# Fitting a minibinder to a Streptomyces oxidase family protein

How does a small protein grip a surface that mixes positive charge with exposed proline and tyrosine rings? Charged groups need partners to compensate for the water they lose, while rings need a close nonpolar fit. This site, on a pyridoxamine 5'-phosphate oxidase family protein from Streptomyces, poses both problems.

Target sequence: MNRTATELPVGTRAFLARPRTATLTTLRPDGTPHVTPVRFTFDASTGLARVTTRAGARKARNVAAGGPTAPVALCQEDGFRWVTLEGRAAVTDDPESLAEAVRRYTARYRAAPPAPPDLVAIEIAVERILSLNL

Starting binder, 92 residues: DEEDDEDDEDDNEELREFLLEKLEEMREIFQELRDGAGSMSDEEMQEIMDSAYDRFDVVKPEVENNEDFHDIYEEMKAVFYNMMEYYSENSQ

Predicted structure:
């Protein structure tokens, strides 16, 4: 098993702190991948990553269809450097969880996320971290 | 040194052109939603909504606090939220 996020090397934590986009990979019900750029946050203390989106979005529906443990991956890259966060995800519309996701997004990107009426958060329990050139 | 002072104007102009292109794409996406609303499958409609959301989410943090792009940002925001409202009213 990979270590918890709080055990990450300083370089990896610094790279993830940069407010870049990442690609999020989710699995459609038929097992085929769906990959799009997202903005995300990662909380090293809890090992949770978060993506805000619409409830009707393909990425949200893919996670919801996979049950409470849908496999996902996030990859942030910058030239030769990259980090991939692999884990299991669930969708939440809980007001406190959404407020936390919005707060963390705002802190990372210095702007609030889009706020559609059906805003949800994909919460990812990160289980493995892969990286290169950090 | 002296080169650093001149780079910002060229970068802003390139970014402005990019943002205008993205705004026009969002307008076209919204028109596609309106044109197809009575004949479109739910999946097709969600793909259109995803296209609008993903474009706006990627761009928003780069521009919303930059007064040089305030006009473009306000138009993108208006298109996005008008589209969300249209979808909400026409998806029932």
């Amino acid at each position: 098993m990979n270590r918890t996020a709080t055990e990450l090397p300083v370089g990896t934590r610094a790279f993830l702190a940069r407010p870049r986009t990442a690609t999020l990979t989710t699995l459609r019900p038929d097992g085929t991948p769906h990959v799009t750029p997202v903005r995300f946050t990662f909380d090293a203390s809890t090992g949770l990553a978060r993506v805000t989106t619409r409830a009707g979005a393909r990425k949200a529906r893919n996670v919801a269809a996979g049950g409470p443990t849908a496999p996902v991956a996030l990859c942030q890259e910058d030239g030769f450097r990259w980090v991939t966060l692999e884990g299991r995800a669930a969708v939440t519309d809980d007001p406190e969880s959404l407020a936390e996701a919005v707060r963390r997004y705002t802190a990372r990107y210095r702007a609030a996320p889009p706020a559609p009426p059906d805003l949800v958060a994909i919460e990812i329990a990160v289980e493995r971290i892969l990286s290169l050139n950090l | 040194d002296e080169e650093d002072d001149e780079d910002d104007e060229d970068d802003n102009e390139e970014l402005r052109e990019f943002l205008l292109e993205k705004l026009e794409e969002m307008r076209e996406i919204f028109q596609e939603l309106r044109d197809g609303a009575g004949s479109m499958s739910d999946e097709e409609m969600q793909e259109i909504m995803d296209s609008a959301y993903d474009r706006f989410d990627v761009v928003k943090p780069e521009v919303e606090n930059n007064e040089d792009f305030h006009d473009i940002y306000e138009e993108m925001k208006a298109v996005f939220y008008n589209m969300m409202e249209y979808y909400s009213e026409n998806s029932q």

The binder meets the target mainly through its second helix, and each design makes replacements in the best design so far. All structures and changes in binding are computed, not measured.

Design 1. With glutamine in place of Pro61, alanine in place of Glu64 and leucine in place of Tyr81, would the binder hold on more firmly? Result: no, far less firmly, by prediction. Originally, Pro61 nestles against the target's Arg39, Tyr105, Tyr109 and Ala111, Glu64 touches that same alanine, and Tyr81 hydrogen-bonds to the backbone of target Ala115. The variant has no reliable placement, and no single replacement can be blamed.

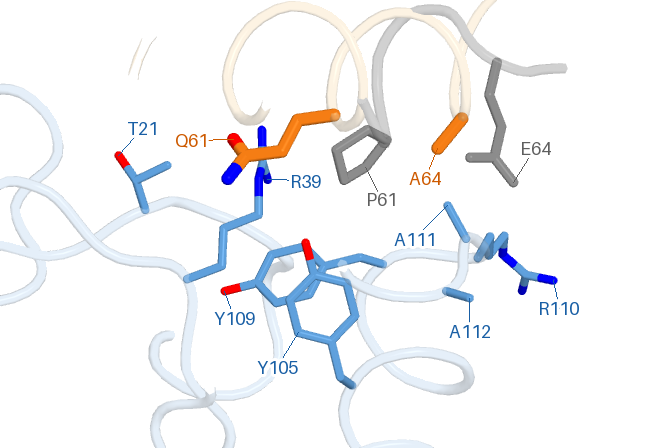
Gln61 and Ala64 overlaid on the earlier pose near target Arg39, Tyr105, Tyr109 and Ala111, with old side chains gray, new ones orange and target residues blue. These views use one predicted model apiece and draw its polar contacts as dashes; the text follows the consensus of the predictions, so the two can differ.

Design 2. Is tryptophan in place of Tyr53 an upgrade or a downgrade for binding? Result: a large predicted downgrade. The tyrosine lies among target Thr53, Arg54, Pro114 and Pro116 and hydrogen-bonds to the backbone of target Thr52. Tryptophan yields no convincing complex, perhaps because its double ring is too bulky.

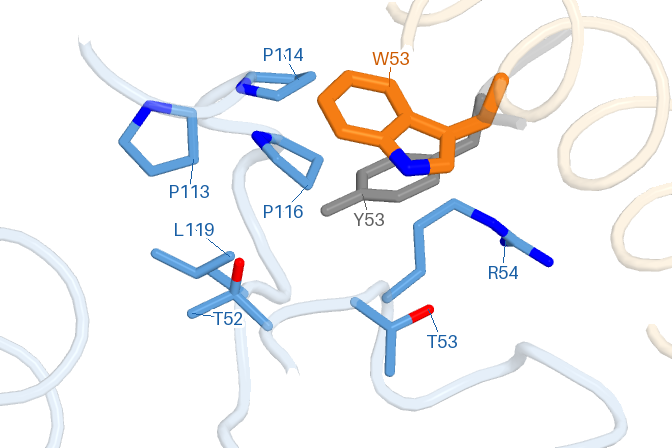
Trp53 overlaid on the earlier pose among target Thr52, Arg54, Pro114 and Pro116.

Design 3. How does alanine in place of Glu14 change engagement with the target? Result: predicted engagement is about unchanged. Neither residue, on the binder's first helix, makes lasting contact with the target. The replacement is not kept.

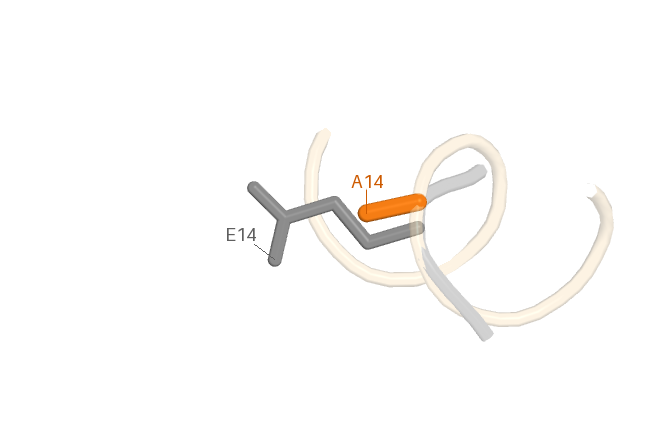
Alanine in place of Glu14, with no target residue nearby.

Design 4. Should we expect weaker binding with lysine in place of Asp57, arginine in place of Lys60 and phenylalanine in place of Glu62? Result: yes, far weaker binding is expected. Asp57 hydrogen-bonds to target Tyr105, Lys60 to the backbone of target Ala112, and Glu62 forms a salt bridge with target Arg39. No dependable pose remains, plausibly because the helix gains positive charge beside a positive surface.

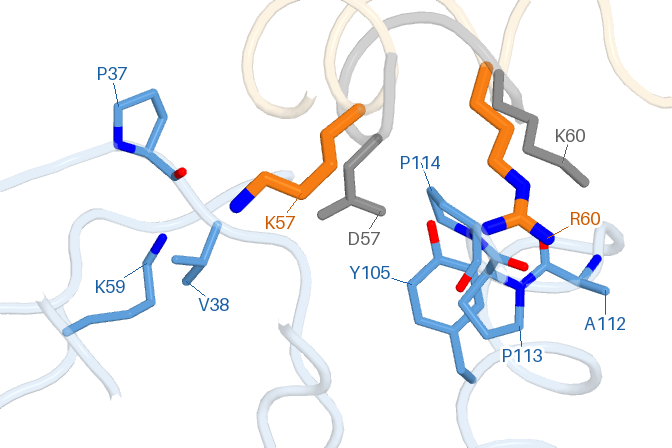
Lys57 and Arg60 overlaid on the earlier pose near target Tyr105, Ala112 and Pro114.

Design 5. Would aspartate in place of Glu43, phenylalanine in place of Gln46 and tyrosine in place of Phe80 give a firmer hold? Result: no, the modelled hold is much looser. Glu43 pairs with target Arg58 and Arg61, Gln46 hydrogen-bonds to target Arg54, and Phe80 rests on target Pro114. The variant cannot be placed with confidence; a shorter acid and a lost amide may both contribute.

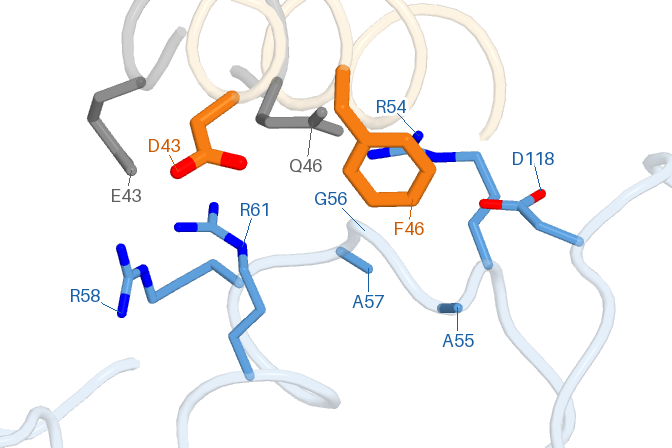
Asp43 and Phe46 overlaid on the earlier pose near target Arg54, Arg58 and Arg61.

Design 6. Is the variant with glutamine in place of Glu43, arginine in place of Gln46 and glutamate in place of Asp57 an upgrade or a downgrade? Result: a steep computed downgrade. It neutralizes the partner of target Arg58 and Arg61, adds a positive charge nearby and lengthens the acid that meets target Tyr105. Repulsion could explain why no clear pose emerges.

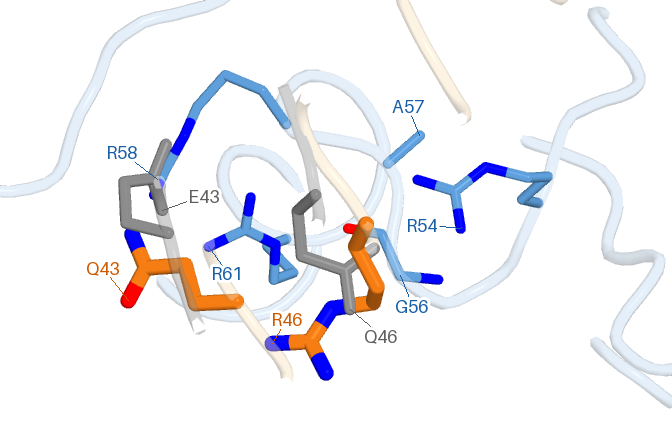
Gln43 and Arg46 overlaid on the earlier pose near target Arg54, Arg58 and Arg61.

Design 7. How do glutamate in place of Asp50, asparagine in place of Asp57 and lysine in place of Glu64 affect engagement? Result: they are predicted to weaken it. The original acids meet target Arg54, Tyr105 and Ala111, respectively. The binder now sits differently, with none of the new residues in steady contact, possibly reflecting its reduced negative charge.

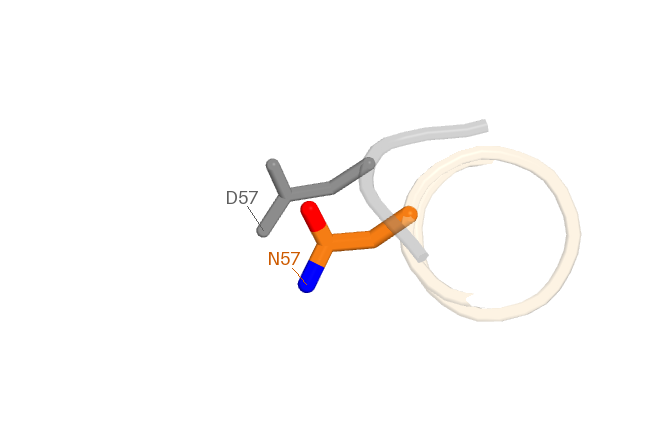
Asparagine in place of Asp57, with the old binder overlaid on the new pose and no target residue nearby.

Design 8. Would one anticipate poorer binding with histidine in place of Gln46 and aspartate in place of both Val58 and Pro61? Result: yes, poorer binding is predicted. The pose shifts and all three positions lose their contacts, including the hydrogen bond from Val58's backbone to target Arg39. Extra acid apparently does not suit every part of this positive site.

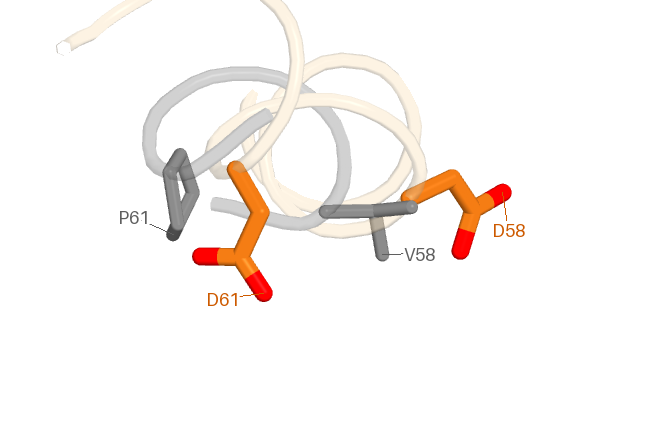
Asp58 and Asp61, with the old binder overlaid on the new pose and no target residue nearby.

Design 9. With glycine in place of Pro61, would the binder grip more tightly? Result: no, the predicted grip is far weaker. This replacement alone leaves no trustworthy pose. Glycine removes the ring that fits against target Tyr105 and Tyr109 and frees the backbone, so proline's shape and rigidity probably both matter.

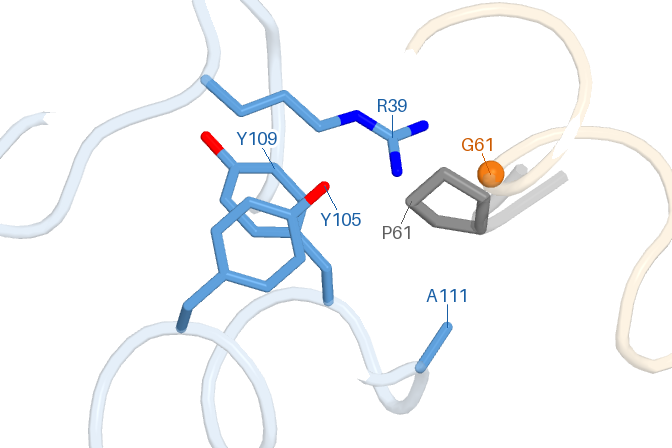
Glycine in place of Pro61, with target Arg39, Tyr105, Tyr109 and Ala111.

Design 10. For binding, is tyrosine in place of Asp50 a step up or down? Result: a long step down in the prediction. Asp50 forms a salt bridge with target Arg54, touches target Ala57 and hydrogen-bonds to the backbone of target Arg58. A large neutral ring seems unable to do these jobs together, and no settled complex appears.

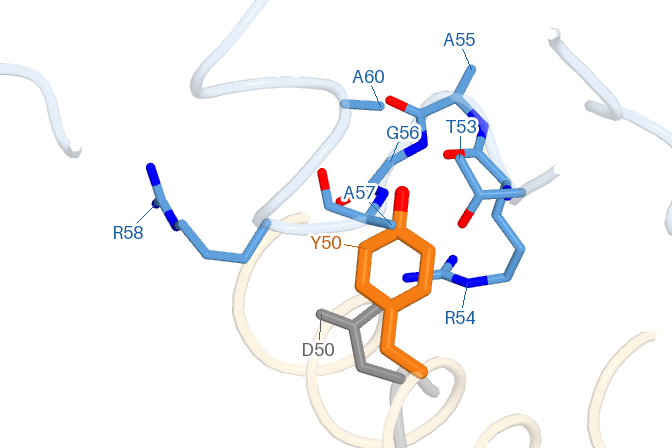
Tyr50 overlaid on the earlier pose near target Arg54, Ala57 and Arg58.

Design 11. What does histidine in place of Tyr53 do to engagement? Result: it greatly weakens modelled engagement. The binder's placement becomes uncertain. Histidine's smaller, more polar ring may cover target Pro114 and Pro116 poorly, so avoiding tryptophan's bulk is not enough.

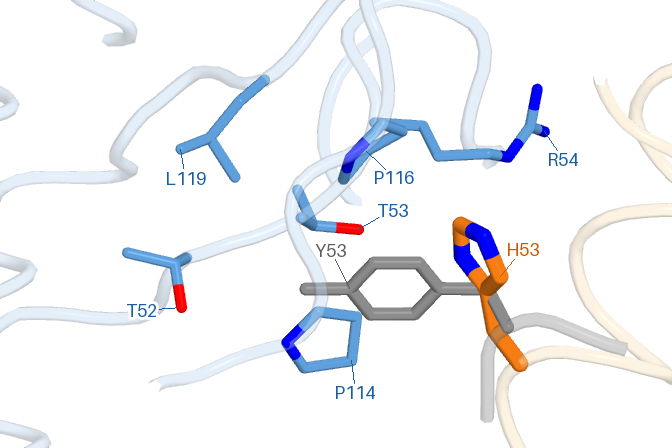
His53 overlaid on the earlier pose among target Thr52, Arg54, Pro114 and Pro116.

Design 12. Should binding suffer with tryptophan in place of Gln46, glutamate in place of Met49 and valine in place of Pro61? Result: yes, far weaker binding is expected. Gln46 and Met49 both meet target Arg54, while Pro61 sits against the target's tyrosines. No credible pose survives. Losing proline might suffice, though its effect is not isolated here.

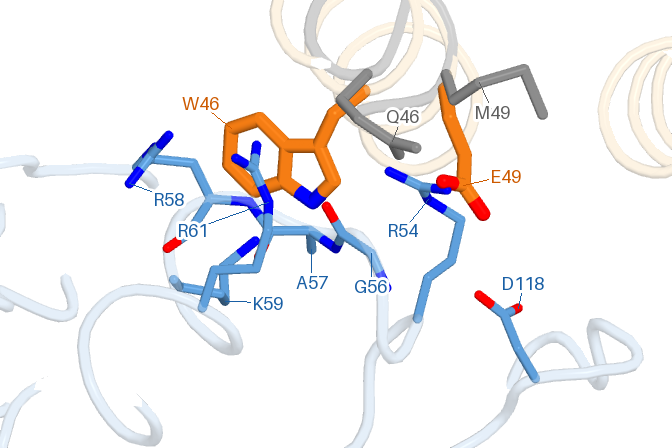
Trp46 and Glu49 overlaid on the earlier pose near target Arg54, Gly56 and Arg61.

Design 13. Would threonine in place of Gln46, glutamine in place of Met49 and leucine in place of Phe56 tighten the hold? Result: no, the computed hold is far weaker. The first two positions originally contact target Arg54, and Phe56 lies against target Pro114. The variant finds no definite seat, perhaps through lost reach and poorer nonpolar packing.

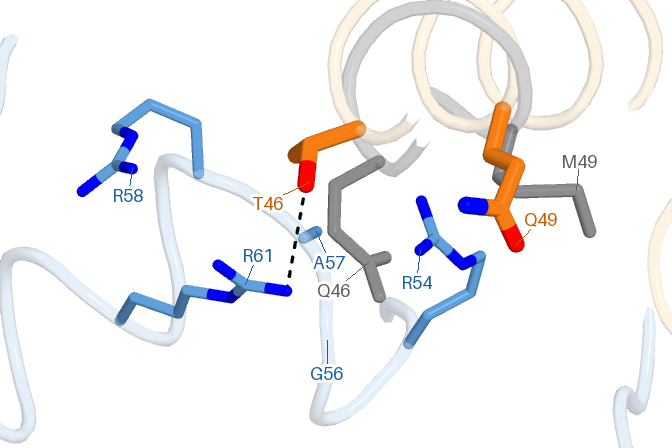
Thr46 and Gln49 with target Arg54, Gly56 and Arg61.

Design 14. Do tryptophan in place of Glu62, tyrosine in place of Asn65 and glycine in place of Met84 make an upgrade or a downgrade? Result: a large predicted downgrade. The old side chains supply a salt bridge to target Arg39, a hydrogen bond to the backbone of target Arg110 and contact with target Pro116. Without a reliable new pose, their contributions cannot be separated.

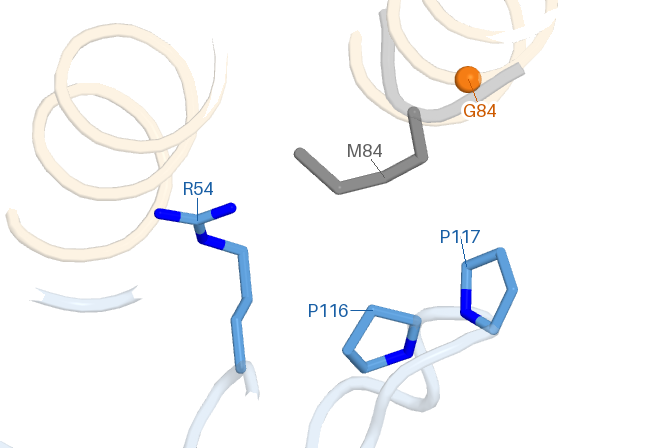
Gly84 overlaid on the earlier pose near target Arg54, Pro116 and Pro117.

Design 15. How does engagement change with tryptophan in place of Asp50, glutamine in place of Asp54 and serine in place of Glu64? Result: it weakens in the model. The binder adopts another pose, where none of these positions keeps steady contact. Losing the aspartates' salt bridges to target Arg54 and Lys59 is a likely contributor.

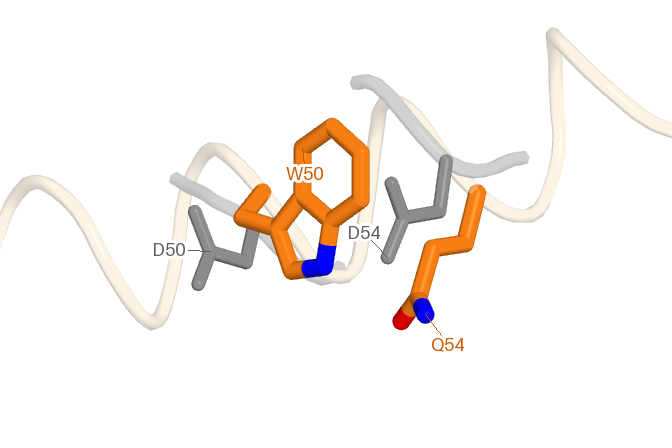
Trp50 and Gln54, with the old binder overlaid on the new pose and no target residue nearby.

Design 16. Would one expect isoleucine in place of Asp50 to bind less well than the best design so far? Result: yes, much weaker binding is predicted. Isoleucine can neither pair with target Arg54 nor accept the backbone hydrogen bond from target Arg58, and no convincing pose forms. As with tyrosine, the missing carboxylate is the probable cause.

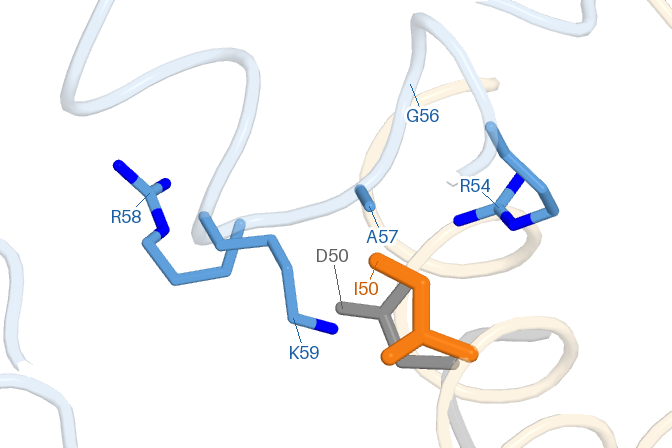
Ile50 overlaid on the earlier pose near target Arg54, Ala57 and Arg58.

Design 17. With lysine in place of Gly38, would the binder hold on more firmly? Result: yes, more firmly, by prediction. This binder loop position has no lasting target contact before or after, so the contacts do not explain the gain. Lys38 is carried forward in the new best design so far.

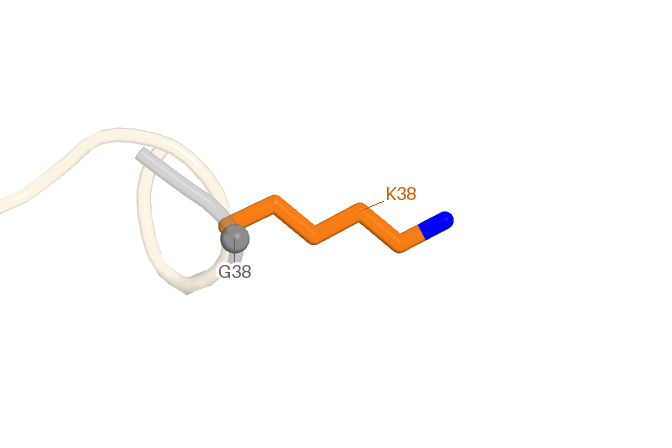
Lysine in place of Gly38, with no target residue nearby.

Design 18. Are phenylalanine in place of Asp4, phenylalanine in place of Tyr53 and leucine in place of Val58 an upgrade or a downgrade? Result: a predicted upgrade, and all three are kept. Phe53 loses the hydrogen bond to target Thr52 but retains tyrosine's packing partners. Leu58 keeps its backbone bond to target Arg39 and newly reaches target Thr21 and Pro37. Phe4, in a loop, makes no steady contact. Leucine's added packing may help, but no replacement can be credited alone.

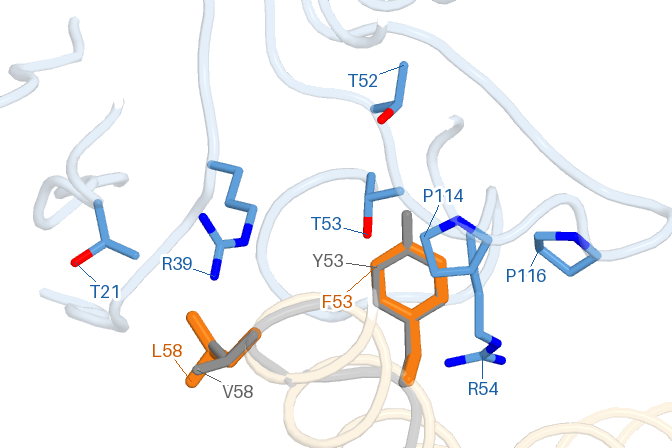
Phe53 and Leu58 with target Thr21, Arg39, Thr52, Arg54, Pro114 and Pro116.

The best design overall is design 18, which carries Phe4, Lys38, Phe53 and Leu58 and is predicted to bind far better than the start.

Final sequence: DEEFDEDDEDDNEELREFLLEKLEEMREIFQELRDGAKSMSDEEMQEIMDSAFDRFDLVKPEVENNEDFHDIYEEMKAVFYNMMEYYSENSQ

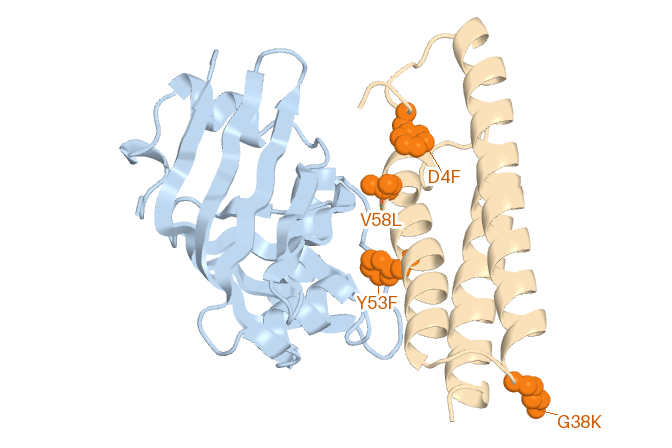
The final complex, with the target pale blue, the binder pale orange and side chains that differ from the start as orange spheres.

What does this target want? The predictions favor a helix with well-placed acids: binder Glu43 facing target Arg58 and Arg61, and binder Asp50, Asp54 and Glu62 facing target Arg54, Lys59 and Arg39, respectively. Binder Gln46 and Asp57 add hydrogen bonds, Leu58 adds nonpolar contact, and Phe56, Phe80 and Met84 cover the target's proline-rich loop.

The clearest interface evidence comes from single replacements, which favor aspartate at binder position 50, proline at 61 and a six-membered aromatic ring at 53, whose hydroxyl appears dispensable in the final combination. Support for the other interface positions rests on contacts and grouped replacements. The predictions argue against nonpolar or bulky residues at 50, larger or more polar rings at 53, giving up Pro61, and trading interface acids for neutral or positive side chains.